# Side-chain replacements in a minibinder against a PAS domain protein

The target was a PAS domain-containing protein from *Pyruvatibacter mobilis*: MPRPDMFFRRTKKTPDAPSAQPAEDDTPVYGNMRAAVEHHEAATHPDGRFLVDYHNRMLAEQGGIRRTDLPCRALSPIMPNLFMMAPVTPAAEDWEIRIVGQEIITRLGIDATGHRISEFLTPDQTAHHATIYRDVAAGRRLSITTGRIEGLDRDYVTVEFVHVPLLGPDGQSKWMMGGVFFGDLIRTLI

The starting binder had 66 residues: MKFFKVKSKFFQKYFRKVKKKIEKEFKKNGSKKKVEKKIEKAQKILLAEWISFLFSGLPASDFEKR

Predicted structure:
């Protein structure tokens, strides 16, 4: 049934990685996206730096970013790359995807807003992710990581991830806000 | 588990490659019903990896081993 299910109505992205390199034996059995995650003390993507700076400023001025501050003009340029997570239970054992920026929706291919992570992940995966989200939301860490999406033809896109605490709308709930910042397509010639 | 349609060109590109590999196995060894189950499972695994990457910056399949 041919559908225009590749119709990305919110954004039009056209990656140009046409030719495949012969990556025969190193290709995983099921095909993949890979992330080689590295942790950093500072963001390097301009939008990642902006989010970190905004977080630090709001931390100093008012104790952190508040859900009730958003949307705001200061973050408007990067809002398409932001998302928010809210705990579903008092123990924060499951998390709801509350807001997903359009660039993330385009890359994921679904609008996951309103769904819990447990709808996509196994119980063990859910618990692992919830631990990360709790640590960020509690302010125990600001997470800055980089990874990459590797294609099957020796090309890749770098991605920078920034996760920051977000105070929920009641002024008490500990939410999380994340940013996903994509670099340019890079072709590995060798 | 809720069932989702994934419209991403990146996801669909990788999923078609996985599907082709599973279908090659069917030509050698499998029944049609068993192949369909493997394709469905592979789609769920790939979606979990995609979700884990985009919202956590981590590959889902590597968490549980290391």
């Amino acid at each position: 049934m041919p559908r225009p299910d590749m119709f990305f109505r919110r954004t039009k992205k056209t990656p140009d990685a046409p030719s495949a390199q012969p990556a025969e034996d190193d290709t995983p059995v099921y095909g993949n996206m890979r992330a080689a995650v590295e942790h950093h003390e500072a963001a390097t993507h301009p939008d990642g730096r902006f989010l970190v700076d905004y977080h630090n400023r709001m931390l100093a001025e008012q104790g952190g970013i508040r859900r009730t501050d958003l949307p705001c003009r200061a973050l408007s340029p990067i809002m398409p790359n932001l998302f928010m997570m809210a705990p579903v239970t008092p123990a924060a054992e499951d998390w709801e995807i509350r807001i997903v920026g359009q660039e993330i929706i385009t890359r994921l291919g679904i609008d996951a807003t309103g769904h819990r992570i447990s709808e996509f992940l196994t119980p063990d995966q859910t618990a692992h992710h919830a631990t990360i989200y709790r640590d960020v939301a509690a302010g125990r860490r600001l997470s800055i990581t980089t990874g990459r999406i590797e294609g099957l033809d020796r090309d890749y896109v770098t991605v920078e991830f920034v996760h920051v605490p977000l105070l929920g709308p009641d002024g008490q709930s500990k939410w999380m806000m994340g940013g996903v910042f994509f670099g340019d397509l890079i072709r590995t010639l060798i | 588990m809720k069932f989702f349609k994934v419209k991403s060109k990146f996801f669909q590109k990788y999923f078609r490659k996985v599907k082709k590999k599973i279908e090659k196995e069917f030509k050698k060894n499998g029944s049609k019903k068993k192949v369909e189950k493997k394709i469905e499972k592979a789609q769920k695994i790939l979606l979990a990896e995609w979700i884990s990457f985009l919202f956590s910056g981590l590959p889902a399949s590597d968490f549980e081993k290391r």

The binder's second helix lay against a hydrophobic site including target L108, F120, I149 and F161, bordered by polar H129 and Y133. Its first helix reached target Y30 and L152.

Nothing here was measured: all structures and binding outcomes are computed predictions. Each mutant was compared with the parent sequence, meaning the best design up to that point.

## 1. A48V

With A48V in place, the parent sequence was predicted to remain the better binder. Binder A48, in helix 2, only grazed target F120, L121 and Q125, and the mutant could not be placed reliably. Branched valine may have crowded this spot or suited the helix less well.

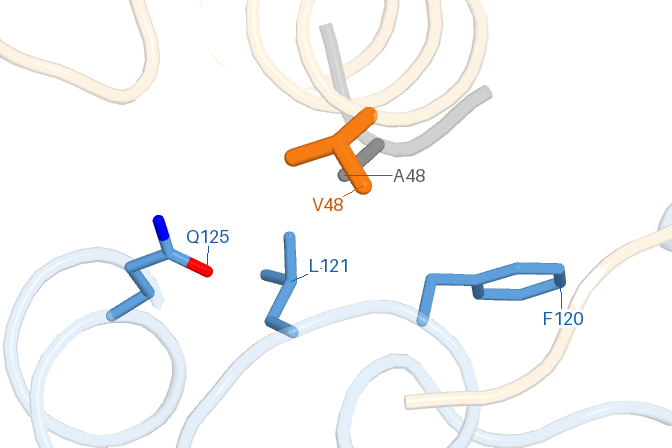
Binder A48V beside target F120, L121 and Q125, with the old side chain gray, the new one orange and target residues blue. These views use one predicted model apiece and draw its polar contacts as dashes; only those that persist from model to model count as bonds in the text.

## 2. M1E, F4H, S52L

The combination of M1E, F4H and S52L gave a looser predicted binder, with an uncertain pose. Binder M1 had brushed target E119, F4 had rested against target I110, H115 and F120, and S52 had hydrogen-bonded to target H129. Charge repulsion, weaker hydrophobic packing or the missing hydroxyl could each have contributed.

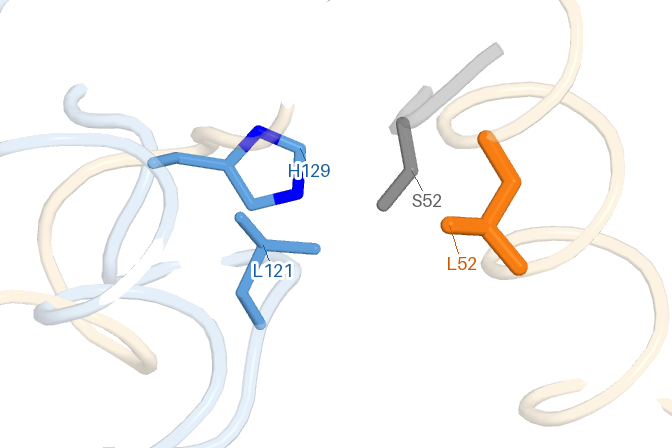
Binder S52L near target L121 and H129, with the mutant laid onto the parent's pose.

## 3. A60S

A60S was flagged for a predicted loss of affinity. Binder A60, in the C-terminal loop, had only slight contact with target Q125, and no dependable complex emerged with serine. The contacts did not explain this result.

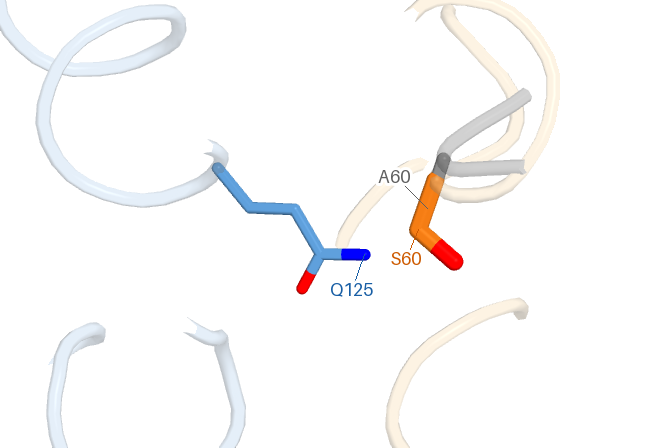
Binder A60S beside target Q125.

## 4. F10L, Y14Q, W50F

Together, F10L, Y14Q and W50F weakened predicted binding and left the pose unresolved. Binder F10 had merely grazed target R107, whereas Y14 had met target N32 and hydrogen-bonded to the E150 backbone. Binder W50 had lain against target M33, L108 and I149 while hydrogen-bonding to the R107 and L108 backbones. Phenylalanine lacks tryptophan's NH donor, a plausible but unisolated cause.

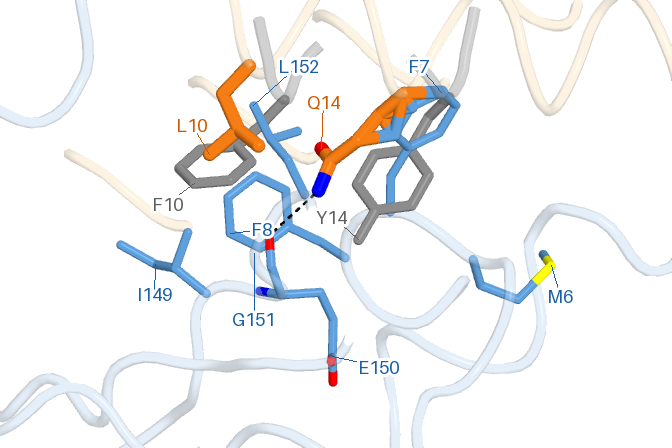
Binder Y14Q and F10L with target M6, F7, F8 and I149 to L152.

## 5. F10A, E49I, F63H

Given F10A, E49I and F63H, the model favored the parent sequence and found no convincing pose. Besides shrinking binder F10, the replacements removed the carboxylate of E49, which had hydrogen-bonded to target Y30, and put a more polar ring where F63 had met target H128 and H129. Their effects could not be separated.

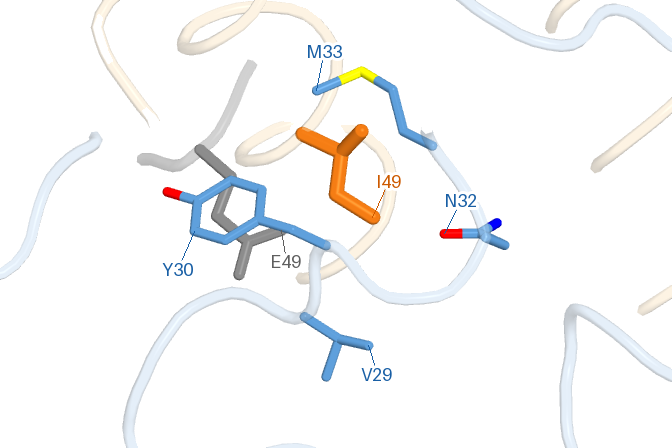
Binder E49I among target V29, Y30, N32 and M33.

## 6. L54Y

The single replacement L54Y produced a far tighter predicted binder. Binder L54, in helix 2, had packed only against target L108. Tyrosine also reached target R107, I149 and F182 and hydrogen-bonded to the R107 backbone, suggesting that it filled space leucine had left empty while satisfying a polar group.

The pose shifted: binder F10 gained target I149 and E150, I45 gained target Y30, and F55 lost target I104. This mutant became the parent sequence.

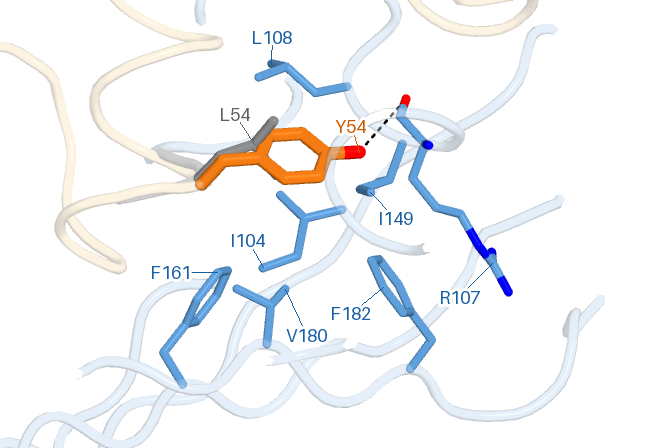
Binder L54Y among target I104, R107, L108, I149, F161, V180 and F182.

## 7. L47F, F53Y, L58M

L47F, F53Y and L58M together signaled a drop in predicted affinity. In a shifted pose, binder F47 added target I110 to its F120 contact, Y53 hydrogen-bonded to the target R148 backbone but lost G147, and M58 left target I132 for H39. The new contacts apparently did not repay the rearrangement, and the parent sequence stayed.

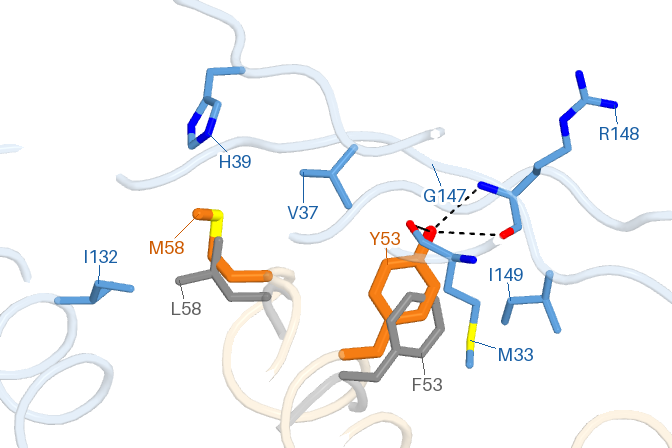
Binder F53Y and L58M with target M33, V37, H39, I132 and G147 to I149.

## 8. A48P, Y54R, F55K

A48P, Y54R and F55K greatly weakened predicted binding, leaving no reliable pose. Proline tends to break helices, and the other replacements put charges at hydrophobic contacts. Binder Y54 had lain against target L108, I149 and F182, and F55 in a pocket including target F83, M85, I97 and V100. Any of these changes could have been damaging.

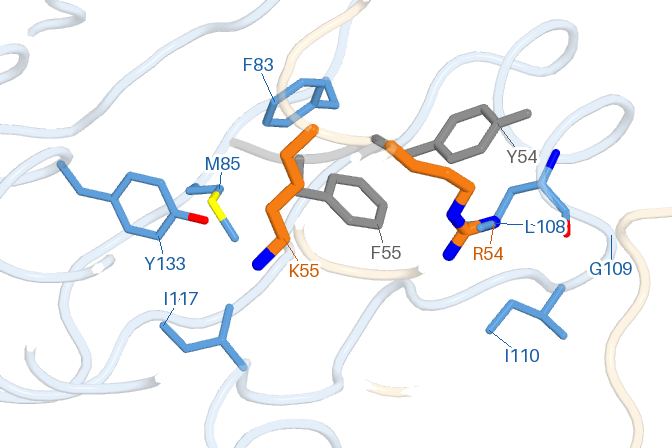
Binder F55K and Y54R, laid onto the parent's pose, near target F83, M85, L108 to I110, I117 and Y133.

## 9. S8A, K21E, L58Q

With S8A, K21E and L58Q, the mutant roughly matched the parent sequence in predicted binding. Binder A8 settled against target L108, E21 lost lysine's faint contact with target D26 and P28, and Q58 kept leucine's contact with target I132. These peripheral positions seemed to tolerate the changes, which were not carried forward.

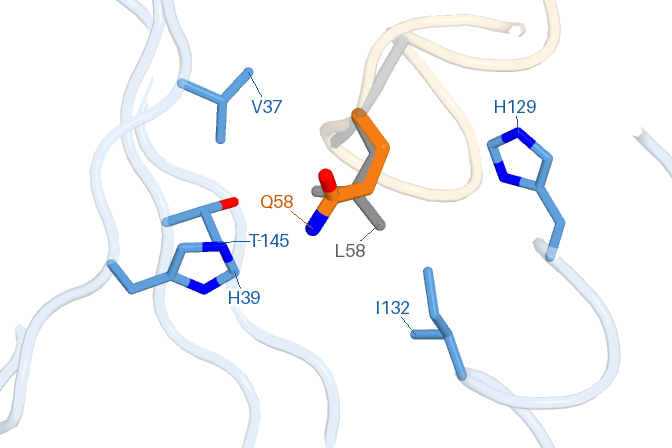
Binder L58Q near target V37, H39, H129, I132 and T145.

## 10. F4W, V6G, L47Q

The mutant carrying F4W, V6G and L47Q was a looser predicted binder. Binder W4 traded target H115 and F120 for I110, G6 lost valine's packing against target G109 and I110, and Q47 left target F120. The pose moved, and binder K7 lost its backbone hydrogen bond to target G109. Reduced hydrophobic cover and a more flexible loop were plausible causes.

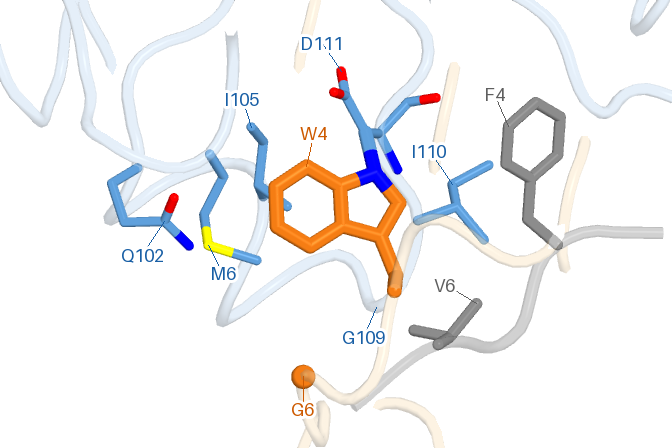
Binder F4W and V6G near target M6, Q102, I105 and G109 to D111, with the parent laid onto the mutant's pose.

## 11. F4L, V6I, E49D

F4L, V6I and E49D drew a flag for lower predicted affinity. Binder L4 kept target H115 and F120 and added I110, but I6 lost hold of target G109 and I110. Position 49 remained marginal, with D49 just brushing target M33. As the pose shifted, binder F10 left target I149 to G151. Even conservative replacements may have unsettled the N-terminal region.

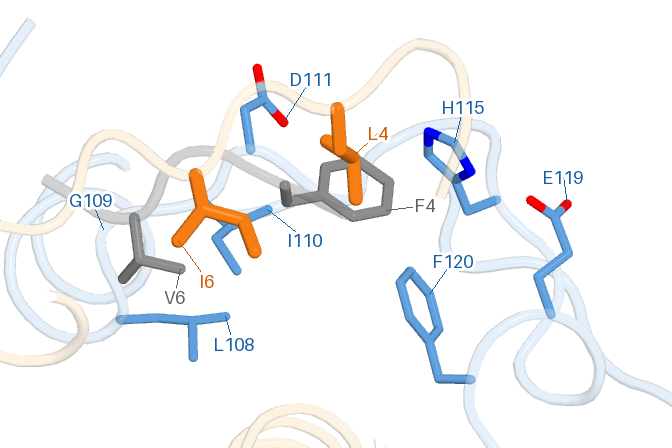
Binder F4L and V6I with target L108 to D111, H115, E119 and F120.

## 12. A42T, I45E, I51M

A42T, I45E and I51M had little net effect on predicted binding. Binder positions 42 and 45 lost touch with target Y30, while M51 preserved isoleucine's packing against target L108 and F120, suggesting that another flexible or branched hydrophobic side chain could serve there. Elsewhere, binder F53 gained target V37, while K7 and W50 lost hydrogen bonds to the target G109 and L108 backbones. The parent sequence was retained.

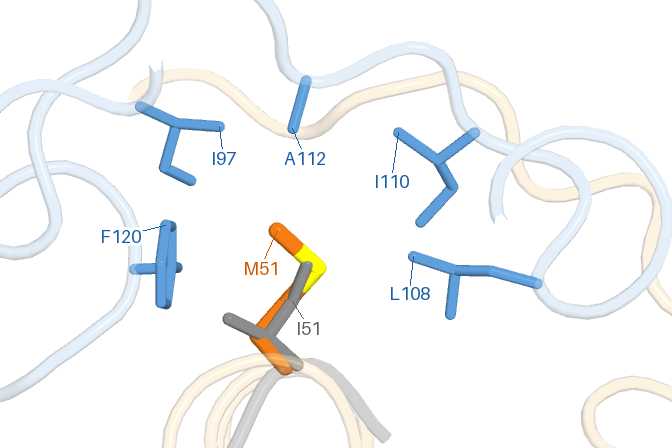
Binder I51M among target I97, L108, I110, A112 and F120.

## 13. E25D, E49D, E64N

Once E25D, E49D and E64N were introduced, the parent sequence was outperformed in predicted binding. None of the new side chains contacted the target steadily, although binder E49 had grazed target Y30, M33 and R34. Elsewhere, binder M1 gained target F120, Y14 hydrogen-bonded to the target G31 backbone, and S52 lost its bond to target H129.

These contacts offered no clear explanation, and E49D had also appeared in the weaker mutant 11. All three replacements entered the parent sequence.

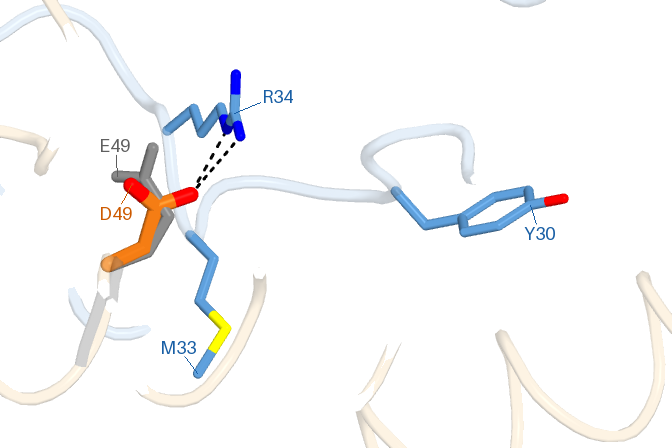
Binder E49D near target Y30, M33 and R34.

## 14. L47W, F55L, N64M

The set L47W, F55L and N64M gave a far looser predicted binder with no trustworthy pose. Binder L47 had rested on target F120, and N64 had lacked a steady partner. Binder F55 had packed against target F83, I97, V100, L108 and A112. Leucine may have underfilled that pocket, consistent with a need for the ring also removed in mutant 8, though bulky W47 could equally have interfered.

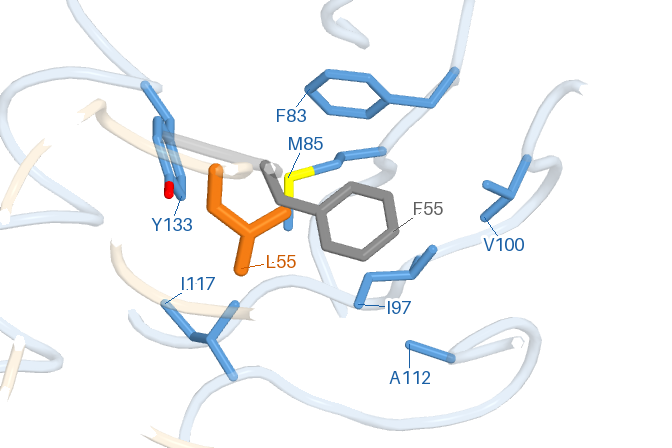
Binder F55L among target F83, M85, I97, V100, A112, I117 and Y133.

## 15. F10L, Y14W, I45N

F10L, Y14W and I45N were marked as a predicted gain in affinity. Binder L10 only skimmed target I149 to G151, where phenylalanine had packed, and N45 brushed target T27. Binder W14 lay against target G31, N32, E150 and L152, hydrogen-bonding to the Y30 backbone where tyrosine had used G31.

In the shifted pose, binder W50 gained a hydrogen bond to target N32 but lost I149 and its bond to the L108 backbone. The broader ring at 14 may have helped, but no replacement was isolated, and F10L had also occurred in the weaker mutant 4. All three were kept.

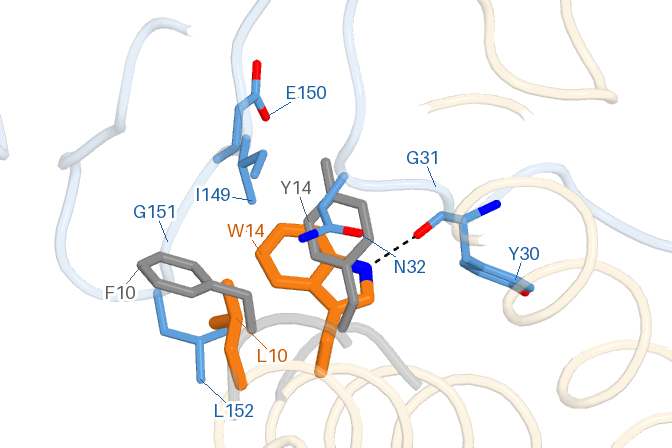
Binder Y14W and F10L with target Y30 to N32 and I149 to L152.

## The resulting design

Mutant 15 was the best overall, with a confidently modelled interface and far better predicted binding than the start. It carried F10L, Y14W, E25D, I45N, E49D, L54Y and E64N.

Its sequence was: MKFFKVKSKLFQKWFRKVKKKIEKDFKKNGSKKKVEKKIEKAQKNLLADWISFYFSGLPASDFNKR

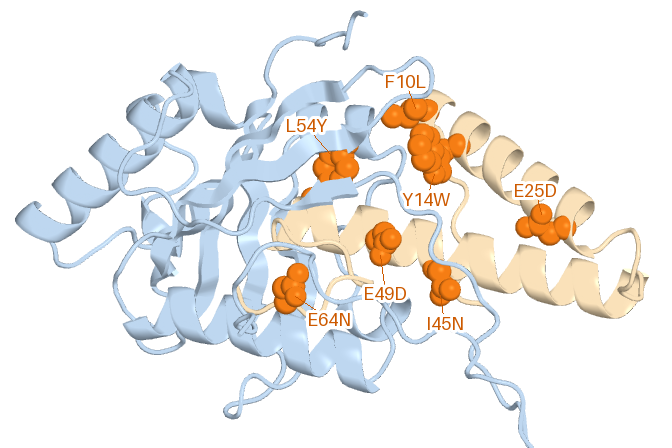
The final complex, with the target pale blue, the binder pale orange and side chains differing from the start as orange spheres.

## What the predictions favor

The predictions favored an aromatic cluster on binder helix 2: W50 against target N32, M33 and L108, F53 against target I149, V159 and F161, and F55 in the pocket of target F83, I97 and V100. Tyrosine at binder 54, reaching target R107, I149 and F182, was the only gain traced to a single replacement. Its hydrogen bond was absent from the final model, so packing may matter more.

Around this core, the favored designs kept hydrophobic binder residues at 47 and 51 against target F120, and F4 and V6 beside target I110. A large aromatic at binder 14 suited the target's Y30 to N32 loop, and small, polar S56 hydrogen-bonded to target H129 and Y133.

The predictions argued against valine at binder 48 and serine at 60. With less certainty, because the replacements came in groups, they also discouraged charges at 54 and 55, smaller side chains at 50 and 55, proline in helix 2, and changes at 4, 6 and 47.